A minibinder against a Vibrio transposase family protein

The binder covers a surface made of a short, phenylalanine-rich helix, neighboring strands and a loop carrying methionine and leucine. The patch is largely hydrophobic, with serine, lysine and aspartate along its rim. It belongs to a transposase family protein from Vibrio, and the sequence here may be one domain of that protein. Every structure and every statement about binding below comes from computational prediction, not measurement.

Target sequence: MPNNTFLSSFWEGFQIVKSYKTDSLISITLIPDTAAYCSCGQASDSIHDTQWRTLKDAMMLGIPVELFVQTRRIKCSNCGIKTESISWVTP

Starting binder, 91 residues: MRDLLRILEELERAVEEGDLAEFMERNADEVTRIFRKYKRRLGDMLMDLAMAIHFYLTDPEQSGEDTSIQRRRAKRSLRELKRRVRRLIAQ

The predicted pose of the binder on its target:
């Protein structure tokens, strides 16, 4: 039920499935909830595989933030097998 | 920015009155829309507030912190962001 918070809107295309906070770390676990997009702009629902990535986000509440993100490799009709483009991930 | 200031004042009232969960259930779409509208301009402060609200609403068993601590963080984050928004409106 907590997965319906507005906080997940900061990570477009993903939803929070787990979160916790300590004095020294904020941990957020994200899985996709929309179609994947290739860097060429094409949406794809042909998923080759998924992988877990650990990303660091800016500090929040004065505490370091780590994101565990399930990313998808897609079969793009234009580009072949590629990792999806994620709008909030710095290339 | 007057729409953001209004929403921040409503959030502050909800925290003070102890009905933030009910407020968010009724108003999540509008709060989300407004926060996303100003994300580029006020990003870090909006994400701080969003994170504070998230953990204030999350069951203490999952967040690991006392509810009174979370409430104070939300109130501080709201106060700081309101001051910033009022300054921007006055420019």
């Amino acid at each position: 039920m907590p997965n319906n918070t507005f906080l997940s809107s900061f990570w477009e295309g993903f939803q929070i499935v787990k979160s916790y906070k300590t004095d020294s770390l904020i941990s957020i676990t994200l899985i996709p909830d929309t179609a994947a997009y290739c860097s060429c702009g094409q949406a794809s629902d042909s998923i080759h595989d998924t992988q877990w990535r650990t990303l660091k986000d800016a500090m929040m509440l004065g505490i370091p933030v780590e994101l565990f993100v399930q990313t998808r490799r897609i079969k793009c009709s234009n580009c072949g097998i590629k990792t999806e483009s994620i709008s909030w991930v710095t290339p | 920015m007057r729409d953001l200031l209004r929403i921040l004042e409503e959030l502050e009232r909800a925290v003070e009155e102890g009905d933030l969960a009910e407020f968010m259930e009724r108003n999540a779409d509008e709060v989300t829309r407004i926060f996303r509208k100003y994300k580029r301009r006020l990003g870090d402060m909006l994400m701080d507030l969003a994170m504070a609200i998230h953990f204030y609403l999350t069951d203490p068993e999952q967040s690991g912190e006392d509810t009174s601590i979370q409430r104070r963080r939300a109130k501080r984050s709201l106060r700081e962001l309101k001051r910033r928004v009022r300054r921007l409106i006055a420019q």

The binder lays its second helix across target F6, L7, F10, I26, M60 and L61, while the following loop and third helix approach target K21 and D23. Each mutant is made from, and compared with, the baseline, meaning the best design so far.

When H54F is applied, contact with the target is expected to weaken. In the second helix, the histidine rests against target L7 and hydrogen-bonds to target S19. Phenylalanine touches both and reaches target N3 and N4, but cannot form that bond, which probably explains the loss.

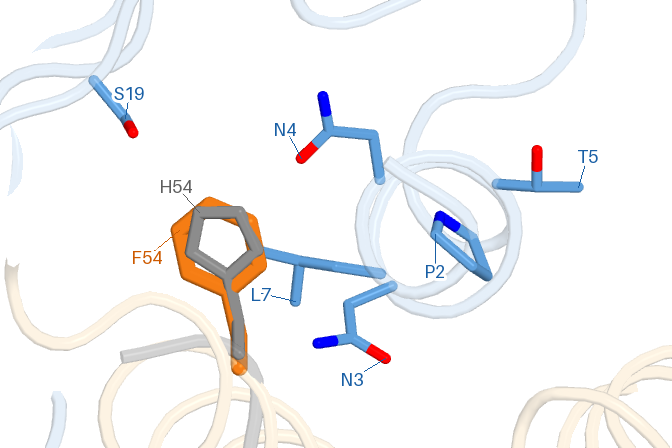
H54F near target N3, N4, L7 and S19, with the old side chain gray, the new one orange and target residues blue. These views use one predicted model apiece and draw its polar contacts as dashes; the text follows the consensus of the predictions, so the two can differ.

Computationally, the binder carrying M47K binds more favorably than the baseline. The methionine, also in the second helix, lies against target F10, W11 and M60. Lysine gives up W11, keeps the other two and adds a salt bridge to target D57. Its hydrocarbon stem and charged tip seem suited to the edge of a hydrophobic patch. M47K is carried forward.

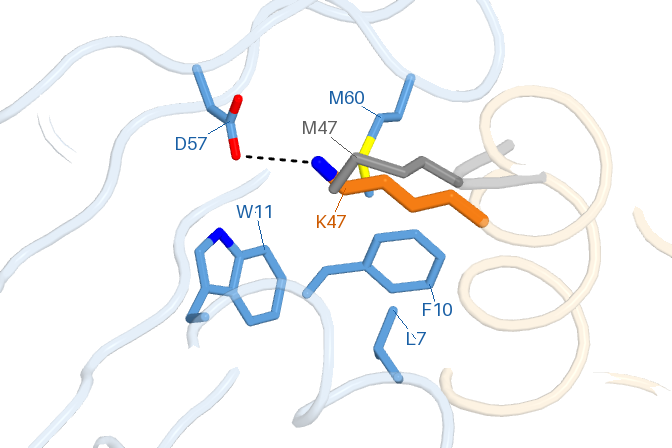
M47K with target F10, W11, D57 and M60.

Carrying F55Y+Q62R+R73K, the binder is predicted to be greatly impaired, with no reliable placement on the target. In the baseline, F55 lies across target S19, Y20, K21 and I26, loop residue Q62 grazes the same strand, and R73 pairs with target D23. An added hydroxyl or a positive charge near K21 could be disruptive, but the effects cannot be separated.

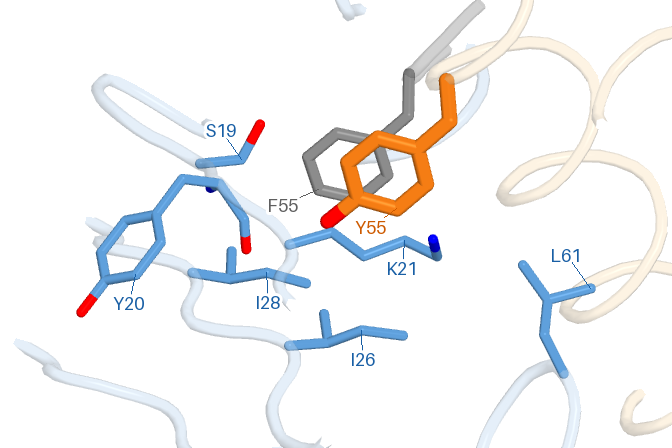
F55Y with target S19, Y20, K21 and I26.

Relative to the baseline, S63E is predicted to bind worse. The loop serine makes a backbone hydrogen bond with target K21, whereas glutamate holds no lasting contact. The binder shifts, and its R36 and K39 leave target F6. The larger, charged side chain may disturb how the loop sits.

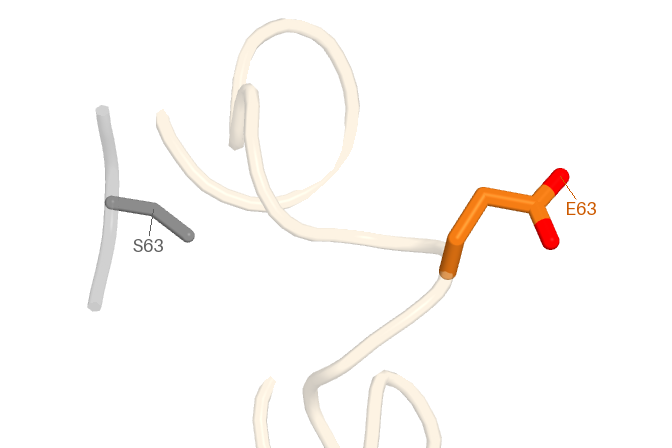
S63E, with the old binder laid onto the new pose and no target residue near enough to draw.

With K39I+M51N+F55L present, the modelled hold on the target loosens greatly, and no dependable complex emerges. K39 normally hydrogen-bonds to target S9, which isoleucine's side chain cannot do. Asparagine puts a polar group where M51 meets target L7, I26, I28, M60 and L61, and leucine removes the ring at 55. Any of these could contribute.

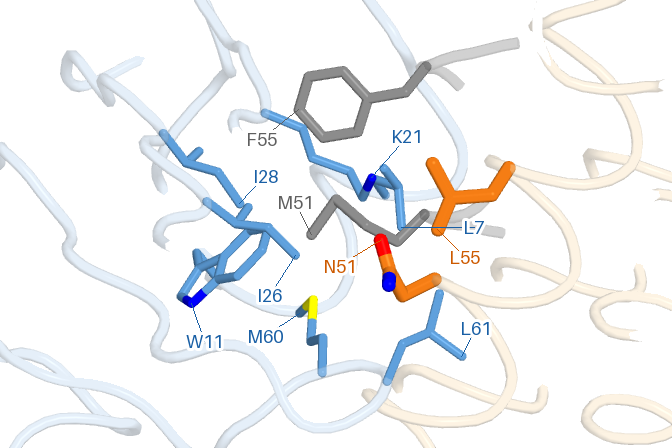
M51N and F55L with target L7, K21, I26, I28, M60 and L61.

Given K47L+F55T+Q62S, the mutant is expected to fall far short of the baseline, and its position on the target is uncertain. Leucine cannot form a salt bridge with target D57, threonine offers the strands much less surface than phenylalanine, and serine shortens a marginal loop contact. The blame cannot be assigned to one change.

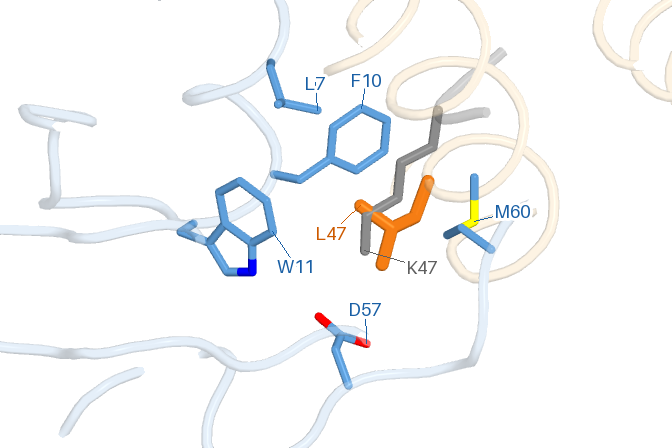
K47L with target F10, D57 and M60.

When Q62E is applied, predicted binding stays about the same. Glutamine only brushes target S19, Y20 and K21, and glutamate still brushes the first two. The new negative charge forms no salt bridge with K21, so little appears to be gained or lost.

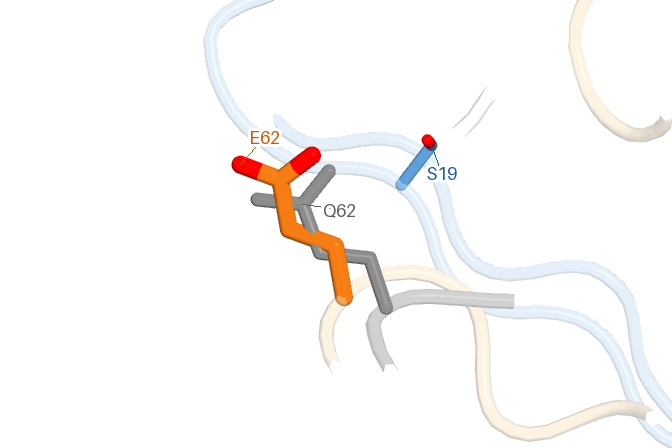
Q62E beside target S19.

Computationally, K47W+Q62V+Q70Y binds far less favorably than the baseline and finds no convincing orientation. Tryptophan replaces the partner of target D57 with a bulky neutral ring, valine branches close to the loop backbone, and tyrosine replaces a third-helix glutamine that hydrogen-bonds to target K21. Lost polar contacts and crowding are both plausible causes.

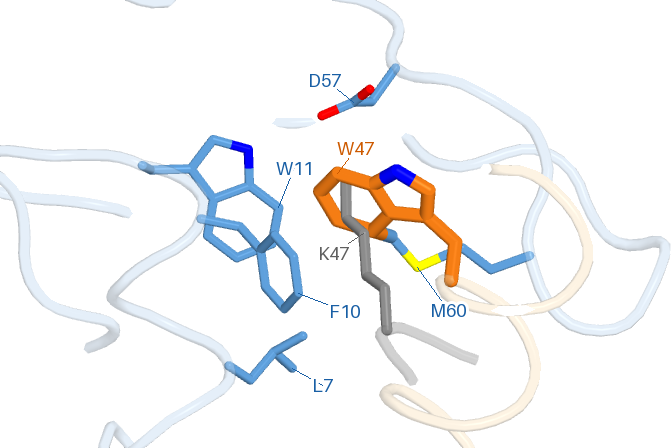
K47W with target F10, W11, D57 and M60.

Carrying S77H, the binder is essentially unchanged in predicted binding. The serine, in the third helix, has no steady partner, while histidine reaches target L61. Elsewhere, binder M24 and V31 take the place of R36 and K39 against target F6, and the gains and losses apparently cancel. The baseline keeps its serine.

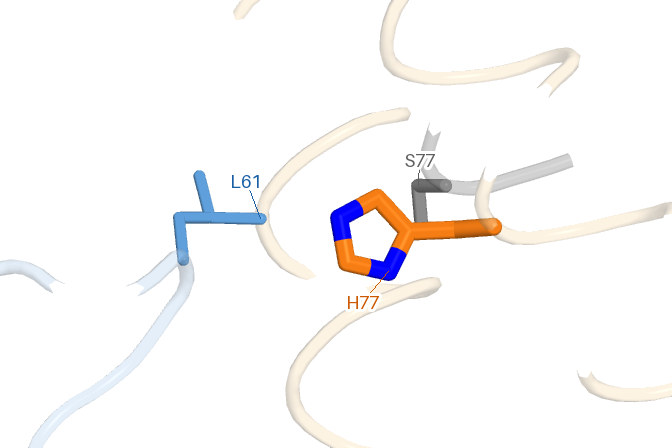
S77H beside target L61.

Relative to the baseline, M51V+Y56F+S63A is predicted to bind about the same. Valine loses target I26 and I28 but retains L7, M60 and L61, suggesting that a shorter hydrophobic residue can serve at 51. Neither aromatic residue at 56 steadily touches the target. Alanine at 63 preserves the backbone bond to target K21, so that bond does not need the serine hydroxyl.

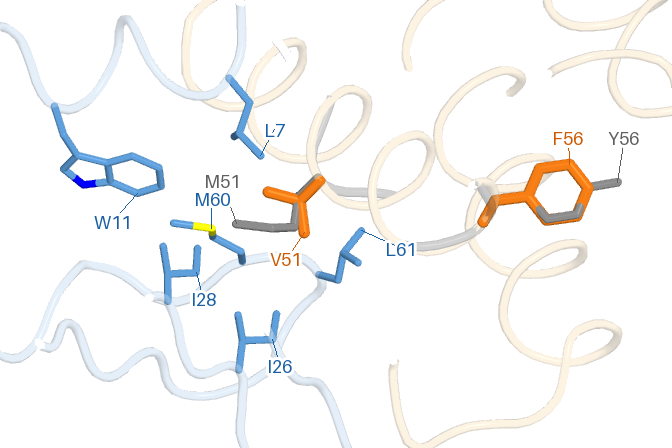
M51V and Y56F with target L7, I26, I28, M60 and L61.

With A28H+F35V+S77H present, the modelled hold tightens greatly. In the second helix, H28 reaches target T5, where alanine had no steady contact, and V35 touches target F6 and F10, where phenylalanine met only F6. H77 again meets target L61. Binder M24, V31 and L49 gather around F6 as R36 and K39 withdraw, perhaps because the smaller valine lets the target's ring settle. S77H alone was neutral, so the gain probably needs at least one of the other changes. All three join M47K in the baseline.

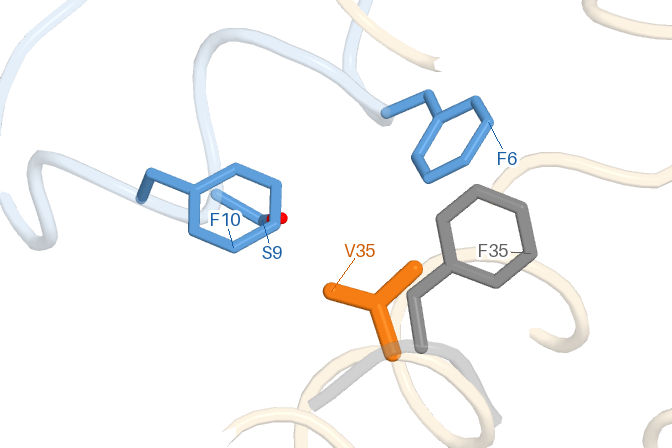
F35V with target F6, S9 and F10, the old binder laid onto the new pose.

Given G64D, the mutant is expected to fall far below this new baseline. The loop glycine only skims target K21, and aspartate makes no steady contact, yet binder Q62 loses its backbone hydrogen bond to K21. Glycine may allow a loop shape that aspartate disfavors.

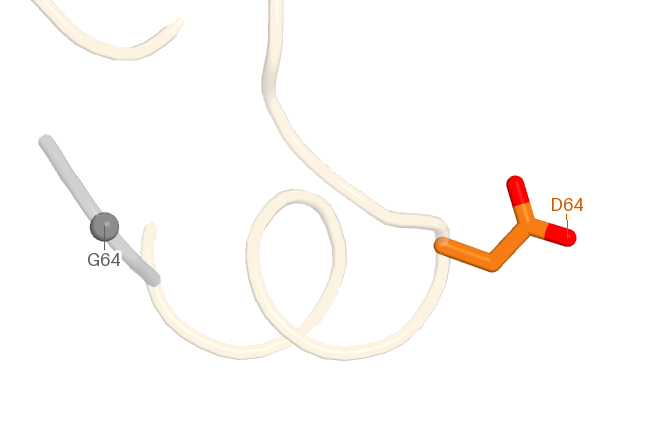
G64D, with the old binder laid onto the new pose and no target residue near enough to draw.

When L46V is applied, contact with the target is expected to weaken. Leucine, in the second helix, sits against target F6, whereas valine touches F10 instead. The shorter side chain probably leaves F6 less well enclosed, and β-branched residues also tend to suit helices less well.

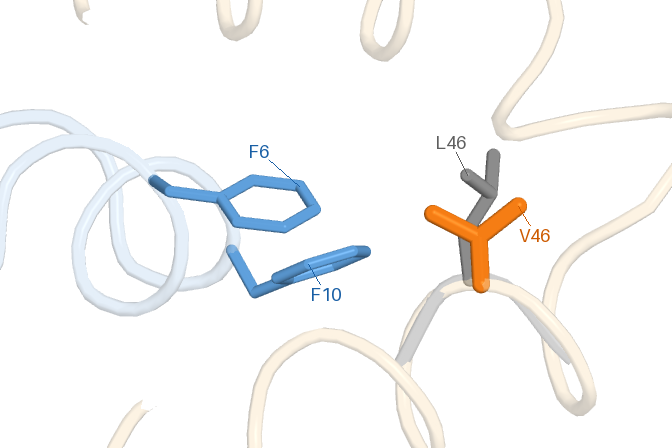
L46V with target F6 and F10.

Computationally, the E65Q binder compares unfavorably with the baseline. The loop glutamate forms a salt bridge with target K21, despite lying near the like charge of target D23. Glutamine makes no steady contact, and binder Q62 loses its hydrogen bonds to target S19 and K21. The attraction evidently outweighs the repulsion and may anchor the loop.

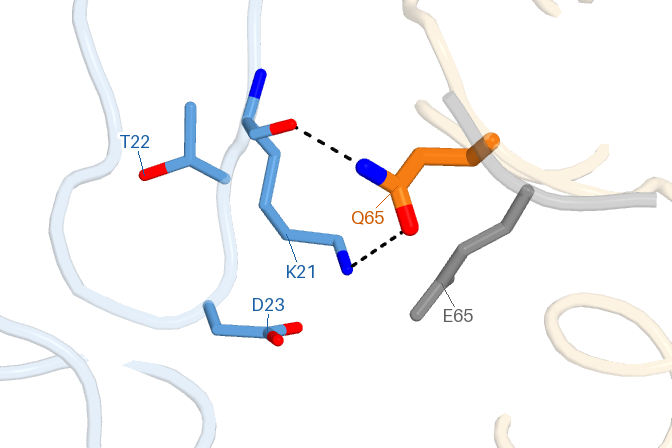
E65Q with target K21, T22 and D23.

Carrying A52L, the binder is predicted to be severely impaired. This second-helix alanine scarcely reaches target L61, and leucine makes fuller contact. However, binder H28 moves from target T5 to N4, M51 loses target I28, and Q62 loses its bond to target S19. The extra bulk probably wedges the partners out of register.

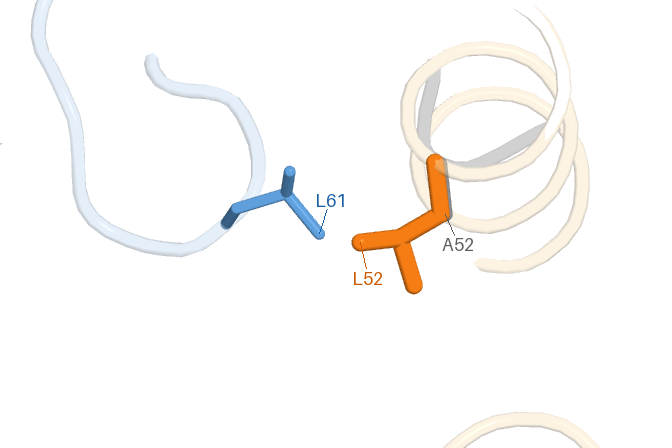
A52L beside target L61.

Relative to the baseline, V35F+K47R+H54F is predicted to bind much worse. Arginine forms a salt bridge with target D57, which K47 no longer makes in this baseline, and hydrogen-bonds to the backbone of target A58. Against that, F35 loses target F10, binder L49 leaves target F6, and F54 lacks the hydrogen bond to target S19. H54F was unfavorable alone, so arginine need not be at fault.

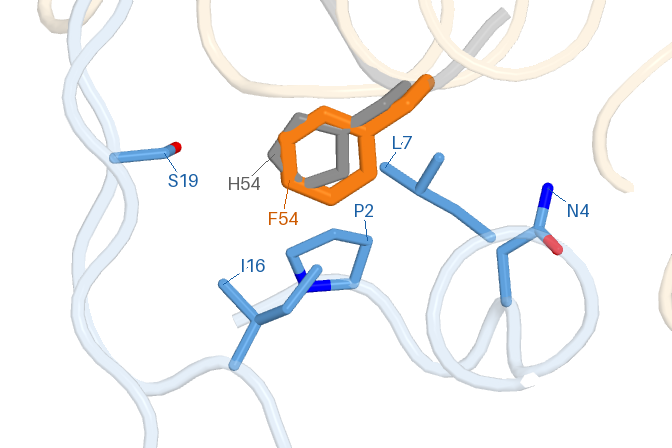
H54F with target L7, I16 and S19.

With V35F+M51I+Q62N present, the modelled hold loosens. Again F35 misses target F10 and binder L49 leaves F6. Isoleucine loses target I28, while asparagine keeps the backbone bond to target K21 but drops the bond to S19. The result is consistent with a preference for valine at 35, though it does not isolate one.

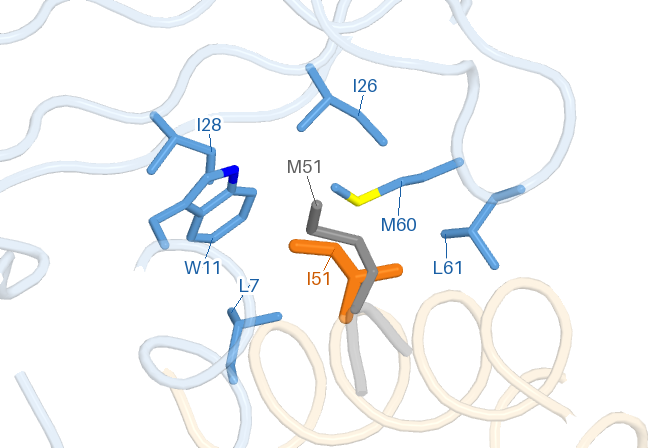
M51I with target L7, I26, I28, M60 and L61.

The best design overall is M47K+A28H+F35V+S77H, predicted to bind far better than the starting binder and modelled with a confident interface.

Final binder: MRDLLRILEELERAVEEGDLAEFMERNHDEVTRIVRKYKRRLGDMLKDLAMAIHFYLTDPEQSGEDTSIQRRRAKRHLRELKRRVRRLIAQ

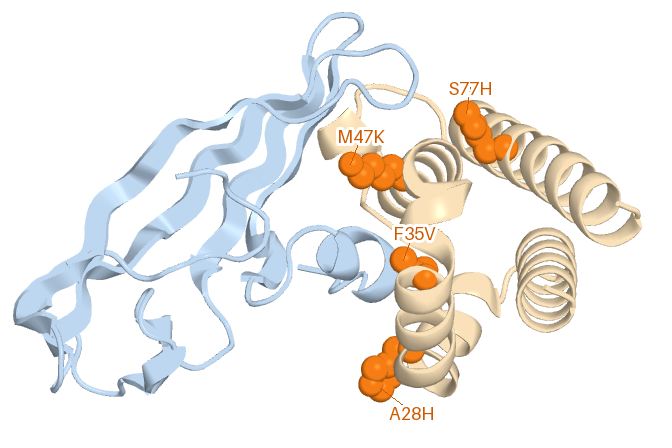
The final complex, with the target pale blue, the binder pale orange and the changed side chains as orange spheres.

The predictions favor a binder that surrounds target F6 with hydrophobic side chains, here M24, V31, V35, L46, L49, A50 and I53. Leucine is preferred to valine at 46, while V35, H28 and H77 are supported as a group. Binder position 51 appears to need a hydrophobic residue facing target L7, M60 and L61. Phenylalanine at 55 is worth keeping against the strands, although its replacements failed only alongside other changes. Lysine is favored over methionine at 47, beside target F10 and M60, even though its salt bridge to D57 is absent from the final model.

At the polar rim, the models favor histidine at binder position 54 to hydrogen-bond with target S19, and glutamate at 65 to pair with target K21, on a loop whose backbone also bonds to K21. They disfavor bulk at 52, glutamate at 63 and aspartate in place of the glycine at 64, all positions where the fit of a small residue seems to matter more than added size or charge.